Mutating a nanobody against prefoldin subunit beta

The target was prefoldin subunit beta from a Candidatus Aenigmatarchaeota archaeon: MTDDVQQLIAQAQSYQQQFQSIITQRETLKLQQLEIKKALEELEKTNEDTVYKISGPILIKTSKSDVKKELTEKSELISARLRTLEKSERLVKEKIEELRRKLEGGSEAGG

The starting binder was this nanobody: QVQLVESGGGLVQPGRSLRLSCAASGYPVSRRAMAWYRQAPGKQRELVASILPSGRTLYADSVKGRFTISRDNGKNTVYLQMNSLKPEDTAVYYCNVLLEDYWGQGTQVTVSS

Predicted starting complex, target first:
């Protein structure tokens, strides 16, 4: 019985760590998506066919249309990853709640 | 809405004792799994002790035999008695319902000579 409660607490703490990791990843991806949205907005303002993209420490000359395609594809990948993280977040929260209910109810029984 | 206020922290010498209090309003502490957590500078917050509705208690290995969690249902208050304090116990201590993710200000405990 003592081992079962300790196992439940350890399991719940592991899910809490997963929850924090999910939140951090989500916030990072949201910032990346915002940066992409702003870049796409700036691309719509220019009439130039050629732009420069930052690649690490260098600037690479590239076509406006290629950059638009690249950024749009990256934004779509980020959106898919965000949806996966949202599902994981809900599942982890449900597990934490389930474990808390077991901890609050499982040790009160007199019979 | 449960509101929890921690108190009782301070600066103490190694080997001394402190008792922390957690006054609750909103729900009876006897119906919830209540817990003390602590967070030292640069470290992750960790569970220190918990008390279940049944009265059953659990402790982190680092504090077993030195710390005692208890509650007074009439005062709706949870306590953490900390004996034989070590410099490693220096942290901000937080009271919460076990596994909740909301945190108050906590109470600072500093163990130094």

The site lay on two helical stretches of the target, roughly V5 to F19 and E89 to E104, where hydrophobic side chains mingle with glutamines and charged residues. At the start, the binder's CDR1 met target E104, while CDR2 and CDR3 reached both stretches. Residues are numbered sequentially along each chain, not by an antibody scheme. All structures and binding effects here were computed, and none was measured.

Each candidate was compared with the parent sequence, meaning the best design up to that point. Mutated positions always belong to the binder.

The first candidate was L99→H, in CDR3. The leucine had rested against target A12, Q16, I96 and R100, and its backbone hydrogen-bonded to Q16. The variant was predicted to be a much weaker binder than the parent sequence. It could not be placed reliably on the target, perhaps because a polar ring suits this largely hydrophobic patch poorly.

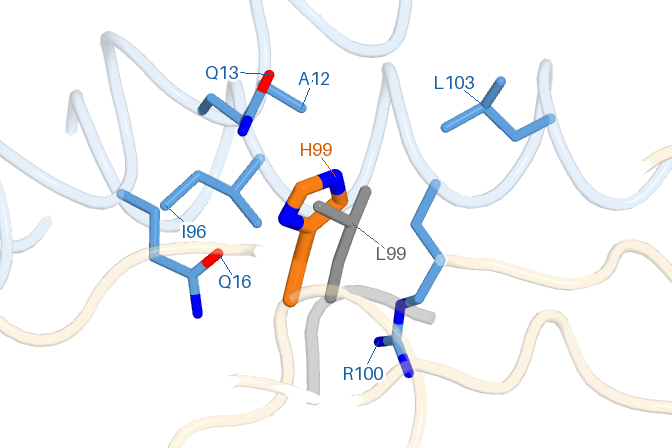
L99→H near target A12, Q16, I96 and R100, with the old side chain gray, the new one orange and target residues blue. Throughout, dashed lines are the polar contacts of just the one model drawn; a bond that most other predictions lack is treated as absent in the text.

In S50→H/E100→D, the serine had only grazed target I9, while the glutamate formed a salt bridge with target R100 and lay near the like-charged E97. For this variant, predicted affinity declined. No dependable bound arrangement emerged, so a bulkier residue at 50 and a shorter acid at 100 both remained possible causes.

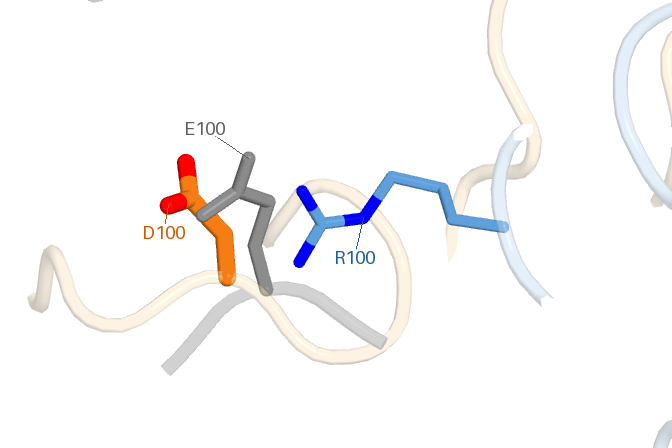
E100→D beside target R100.

R56→N/L98→Y replaced a CDR2 arginine that hydrogen-bonded to target M1 and T2 and touched V5, along with a leucine lying against target I9. Modelled binding went down sharply. The binder's placement became uncertain, and the lost reach of the arginine could not be separated from the added bulk of the tyrosine.

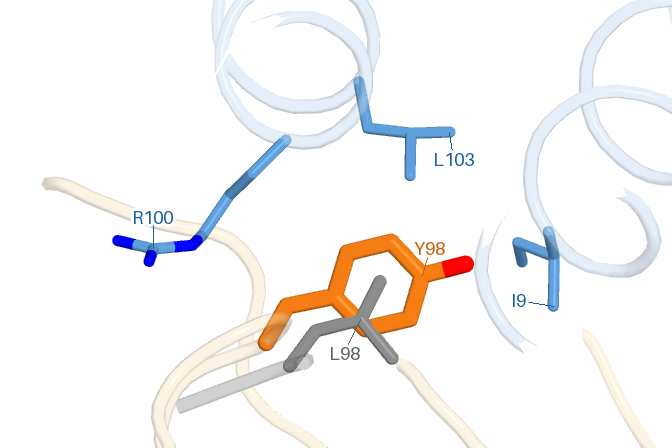
L98→Y, overlaid on the parent sequence's pose, near target I9, R100 and L103.

Next came L58→I/E100→G. The leucine had touched target V5, Q6 and I9, and the glutamate had paired with target R100. The variant kept about the same predicted affinity, and the parent sequence stayed. I58 still met V5 and I9, while G100 hydrogen-bonded to target Q16 through its backbone. The salt bridge seemed dispensable, although the two mutations might have offset each other.

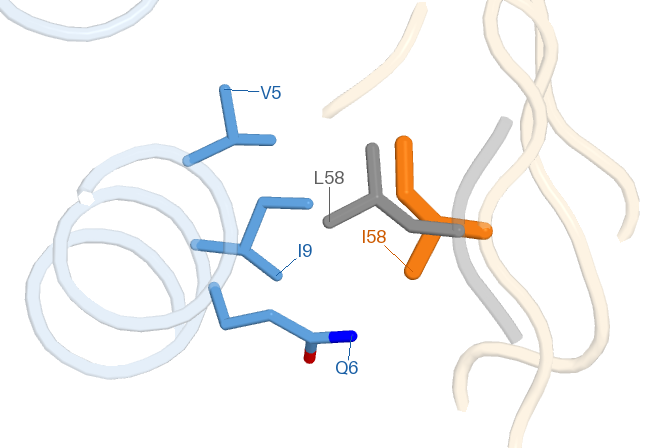
L58→I beside target V5, Q6 and I9.

V97→R/L99→F changed a valine that hardly reached target R100 and E104, and the leucine over target A12 and I96. This variant was predicted to be the stronger binder and became the parent sequence. Binder R97 took over a salt bridge to target E104 from binder R32, despite sitting near the positive target R100. F99 spread across target I9, A12, Q13, Q16 and I96. Either the charge pairing or the broader packing could have helped.

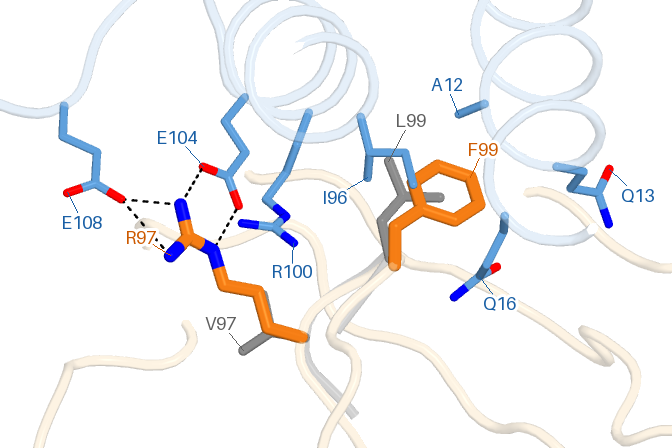
V97→R/L99→F among target A12, Q16, I96, R100 and E104.

F99→M/E100→Q altered that phenylalanine and the glutamate still paired with target R100. Computed affinity declined. M99 held on to target A12 and I96 and reached target L99, but left I9, Q13 and Q16. Q100 traded the salt bridge for a backbone hydrogen bond to Q16. With both changed at once, the cause stayed open.

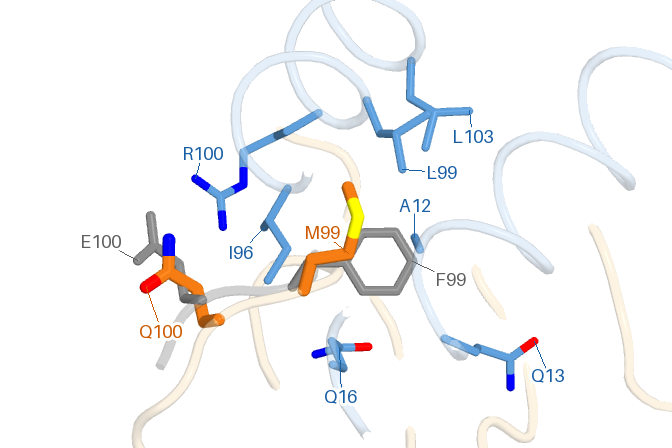
F99→M/E100→Q near target A12, Q16, I96, L99 and R100.

R31→N changed a CDR1 arginine that only brushed target E104 and A109. Predicted binding stayed put, and the mutation was not kept. The asparagine also barely reached E104, suggesting that this position lay at the margin of the interface.

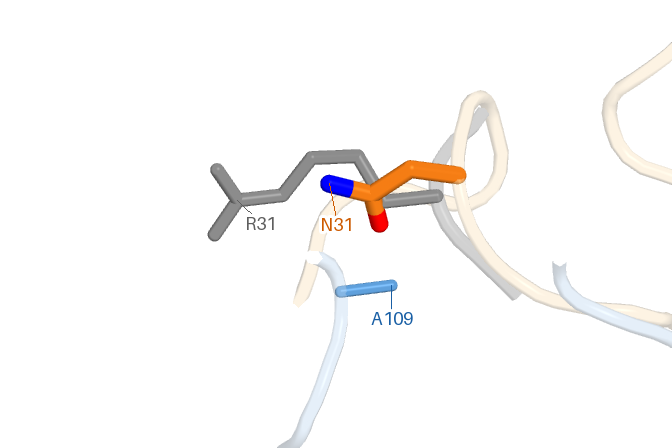
R31→N near target A109.

A33→R replaced an alanine that sat against target E104 and hydrogen-bonded to it through the backbone. The variant lost a great deal of predicted affinity and had no convincing bound pose. An arginine near a glutamate looks attractive on paper, but such a close backbone approach probably left no room for a long side chain.

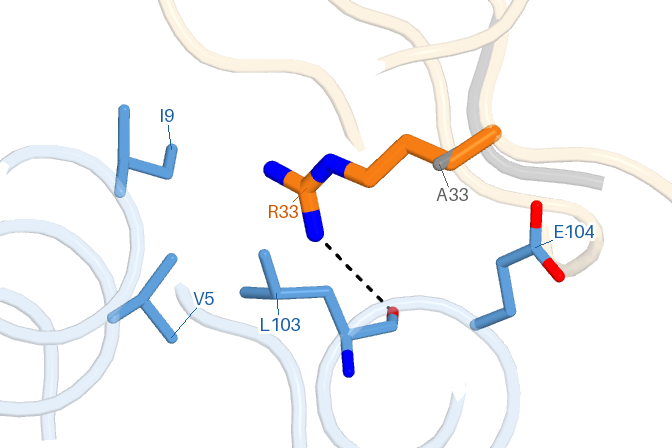
A33→R near target L103 and E104.

In R32→K/F99→W, the arginine had leaned on target E104, and the phenylalanine had covered the patch around target A12 and I96. The variant was modelled as neither stronger nor weaker, so it was set aside. K32 kept the E104 contact. W99 gave up Q13 but extended to target L99, R100 and L103, so the patch apparently accepted a larger ring without clearly rewarding it.

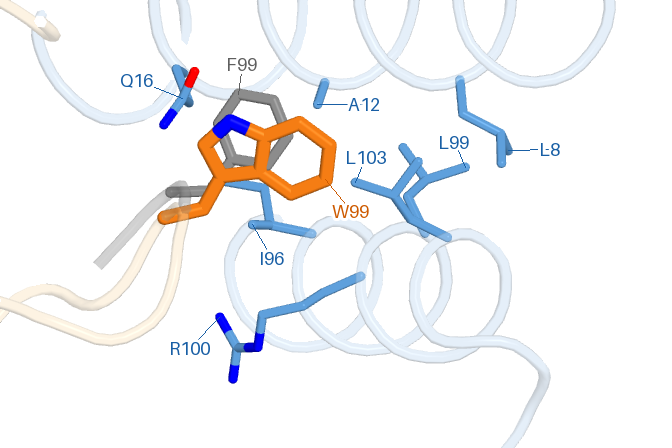
F99→W among target A12, I96, L99, R100 and L103.

P53→I changed a CDR2 proline lying against target E104. Predicted affinity declined. The isoleucine touched the same residue, while binder L58 lost target V5 and binder L47 gained target Q13. These contacts explained little, though proline's rigidity may have helped shape the loop.

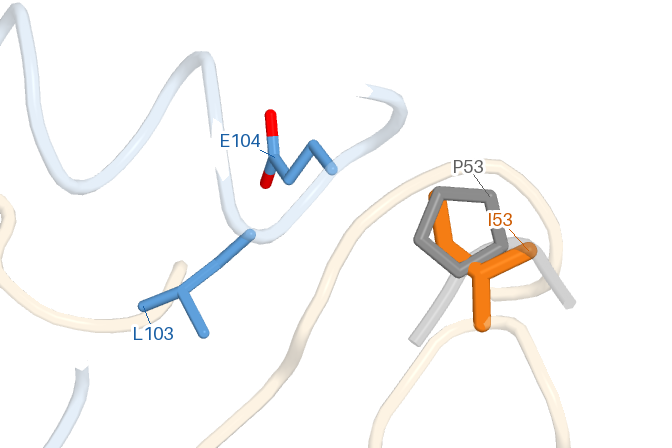
P53→I beside target L103 and E104.

L98→I/D101→L replaced a leucine whose backbone hydrogen-bonded to target R100, and an aspartate that touched target F19 and formed a salt bridge with K93. Modelled binding went up, and this became the parent sequence. The binder shifted on the target. I98 kept the hydrogen bond and added target L103, L101 nestled against target Q16, F19, K93 and I96, and framework Q44 hydrogen-bonded to target Q17. Covering hydrophobic surface plausibly outweighed the lost salt bridge, but neither mutation was tested alone.

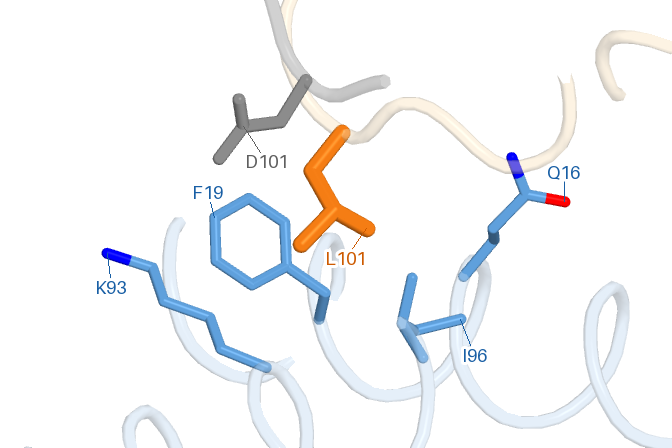
D101→L among target Q16, F19, K93 and I96.

R31→K changed an arginine that now had no consistent contact with the target. The variant kept its predicted affinity and was not adopted. The lysine made no lasting contact either, as expected for a peripheral position.

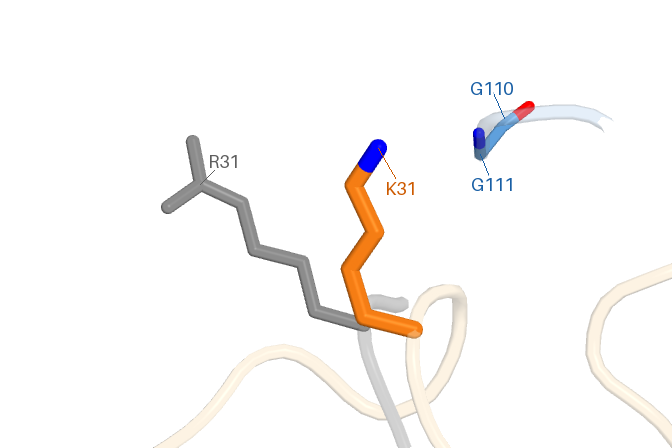
R31→K with target G110 and G111.

E100→A removed the side chain paired with target R100, at a position whose backbone hydrogen-bonded to target Q16. The variant was predicted to be the stronger binder and became the parent sequence. The backbone bond survived, binder R97 gained a salt bridge with target E97, and binder Y102 settled against target K93. Removing the acid may have let its neighbours find better partners, repaying the loss of its own salt bridge.

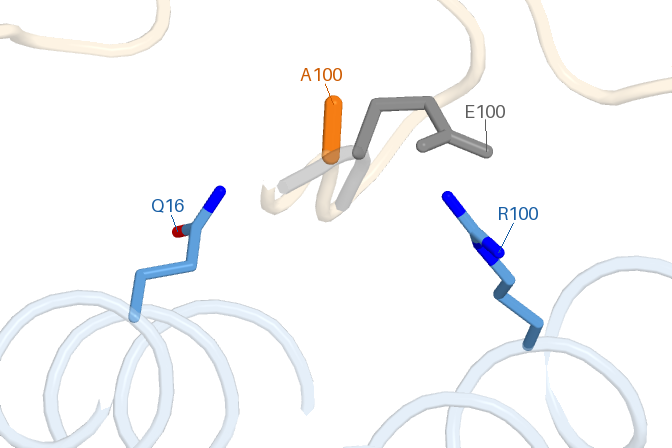
E100→A near target Q16 and R100.

In F99→L/A100→S, the phenylalanine had by now spanned target L8, I9, A12, I96, L99, R100 and L103, while the alanine's backbone bonded to Q16. Computed affinity declined steeply. The new leucine lost L8, I9, I96 and L103. S100 kept the backbone bond, but binder R97 parted from target E97. The loop may have seated less well, through either mutation or both.

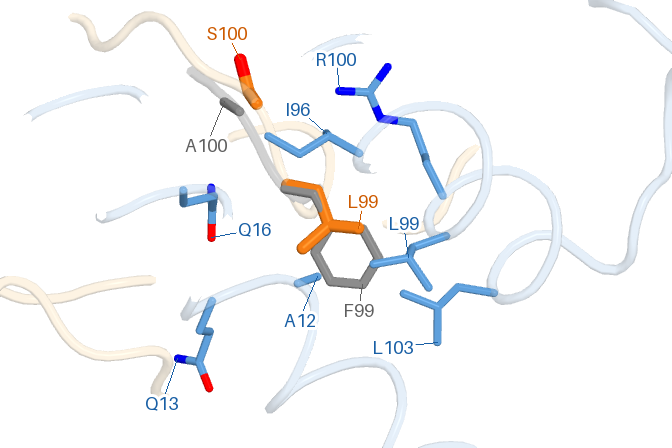
F99→L/A100→S near target A12, Q16, I96, L99 and R100.

F99→G removed that widely packed side chain altogether. Predicted binding stayed about level, and the parent sequence was retained. Glycine only skimmed the target, while binder R32, L47 and L52 picked up target E104, Q13 and V5, respectively, and some other contacts were lost. The contacts did not really explain this tolerance, which cautions against blaming the preceding decline simply on the missing ring.

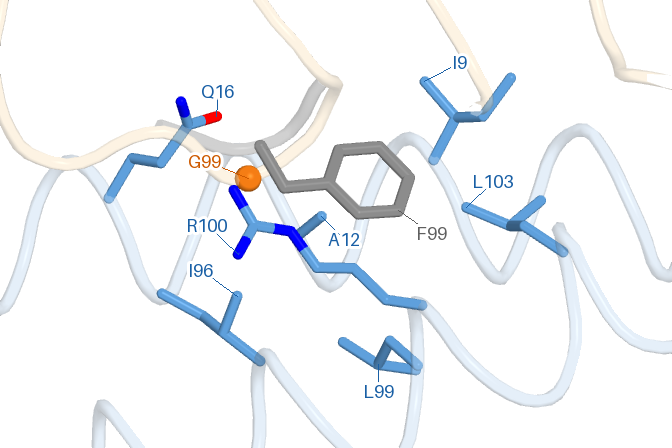
F99→G near target I9, A12, I96, L99 and L103.

A33→R/F99→Q changed both the alanine against target E104 and the phenylalanine on the hydrophobic patch. The variant lost much of its predicted affinity and could not be positioned with confidence. A33→R alone had done similar damage earlier, so this said little about glutamine.

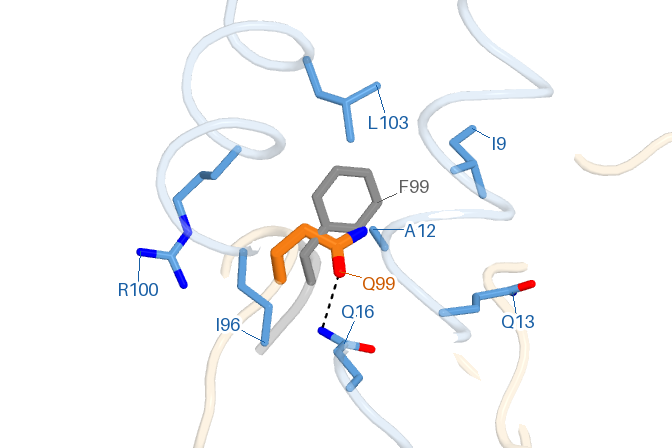
F99→Q near target A12, Q16, I96 and R100.

R97→I/I98→F replaced the arginine bridging target E97 and E104, and the isoleucine against target L103. The variant was predicted to be a far weaker binder. I97 merely touched target R100, and F98 added target I9, while binder R32 resumed its pairing with E104. Losing both of R97's salt bridges was a plausible cause, though the bulkier residue at 98 may have contributed.

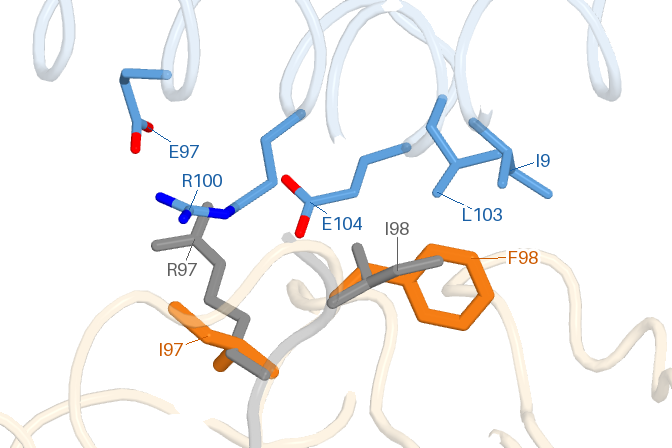
R97→I/I98→F among target I9, E97, R100, L103 and E104.

F99→E/L101→M changed the phenylalanine on the hydrophobic patch and the leucine against target Q16, F19, V92, K93 and I96. Predicted affinity declined greatly, and the binder shifted. M101 kept most of the leucine's contacts, but E99 touched only target I96 and R100 and lay near the like-charged E104. An acid in these surroundings was the likelier culprit, although it was not tested alone.

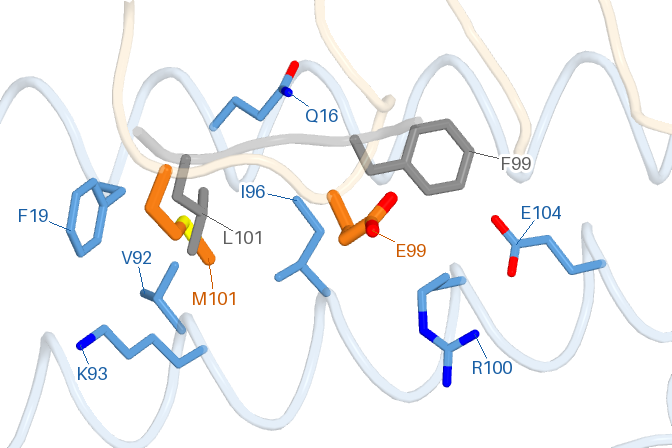
F99→E/L101→M near target F19, K93, I96, R100 and E104.

The best design carried V97→R/L98→I/L99→F/E100→A/D101→L, all in CDR3. It was predicted to bind far better than the starting nanobody, with moderate confidence in the modelled interface.

Its sequence was: QVQLVESGGGLVQPGRSLRLSCAASGYPVSRRAMAWYRQAPGKQRELVASILPSGRTLYADSVKGRFTISRDNGKNTVYLQMNSLKPEDTAVYYCNRIFALYWGQGTQVTVSS

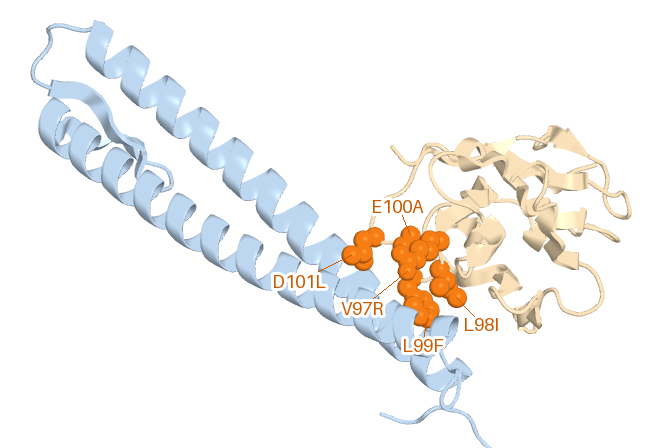
The final complex, with the target pale blue, the binder pale orange and side chains that differ from the start as orange spheres.

Against this target, the predictions favor a largely hydrophobic CDR3 with one well-placed positive charge. Arginine at binder position 97 pairs with target E97 and E104, isoleucine at 98 meets target L103, and leucine at 101 covers target F19 and I96, although these mutations arrived in pairs. Alanine is preferred to glutamate at 100, where the backbone bonds to target Q16. Phenylalanine at 99 covers the patch around target A12 and I96, but tryptophan and even glycine fared about as well. Outside CDR3, the predictions favor keeping the small A33 and the rigid P53 against target E104, while position 31 appears to matter little. They argue against a long side chain at 33, polar or acidic residues at 99, and keeping a salt bridge merely because it is there.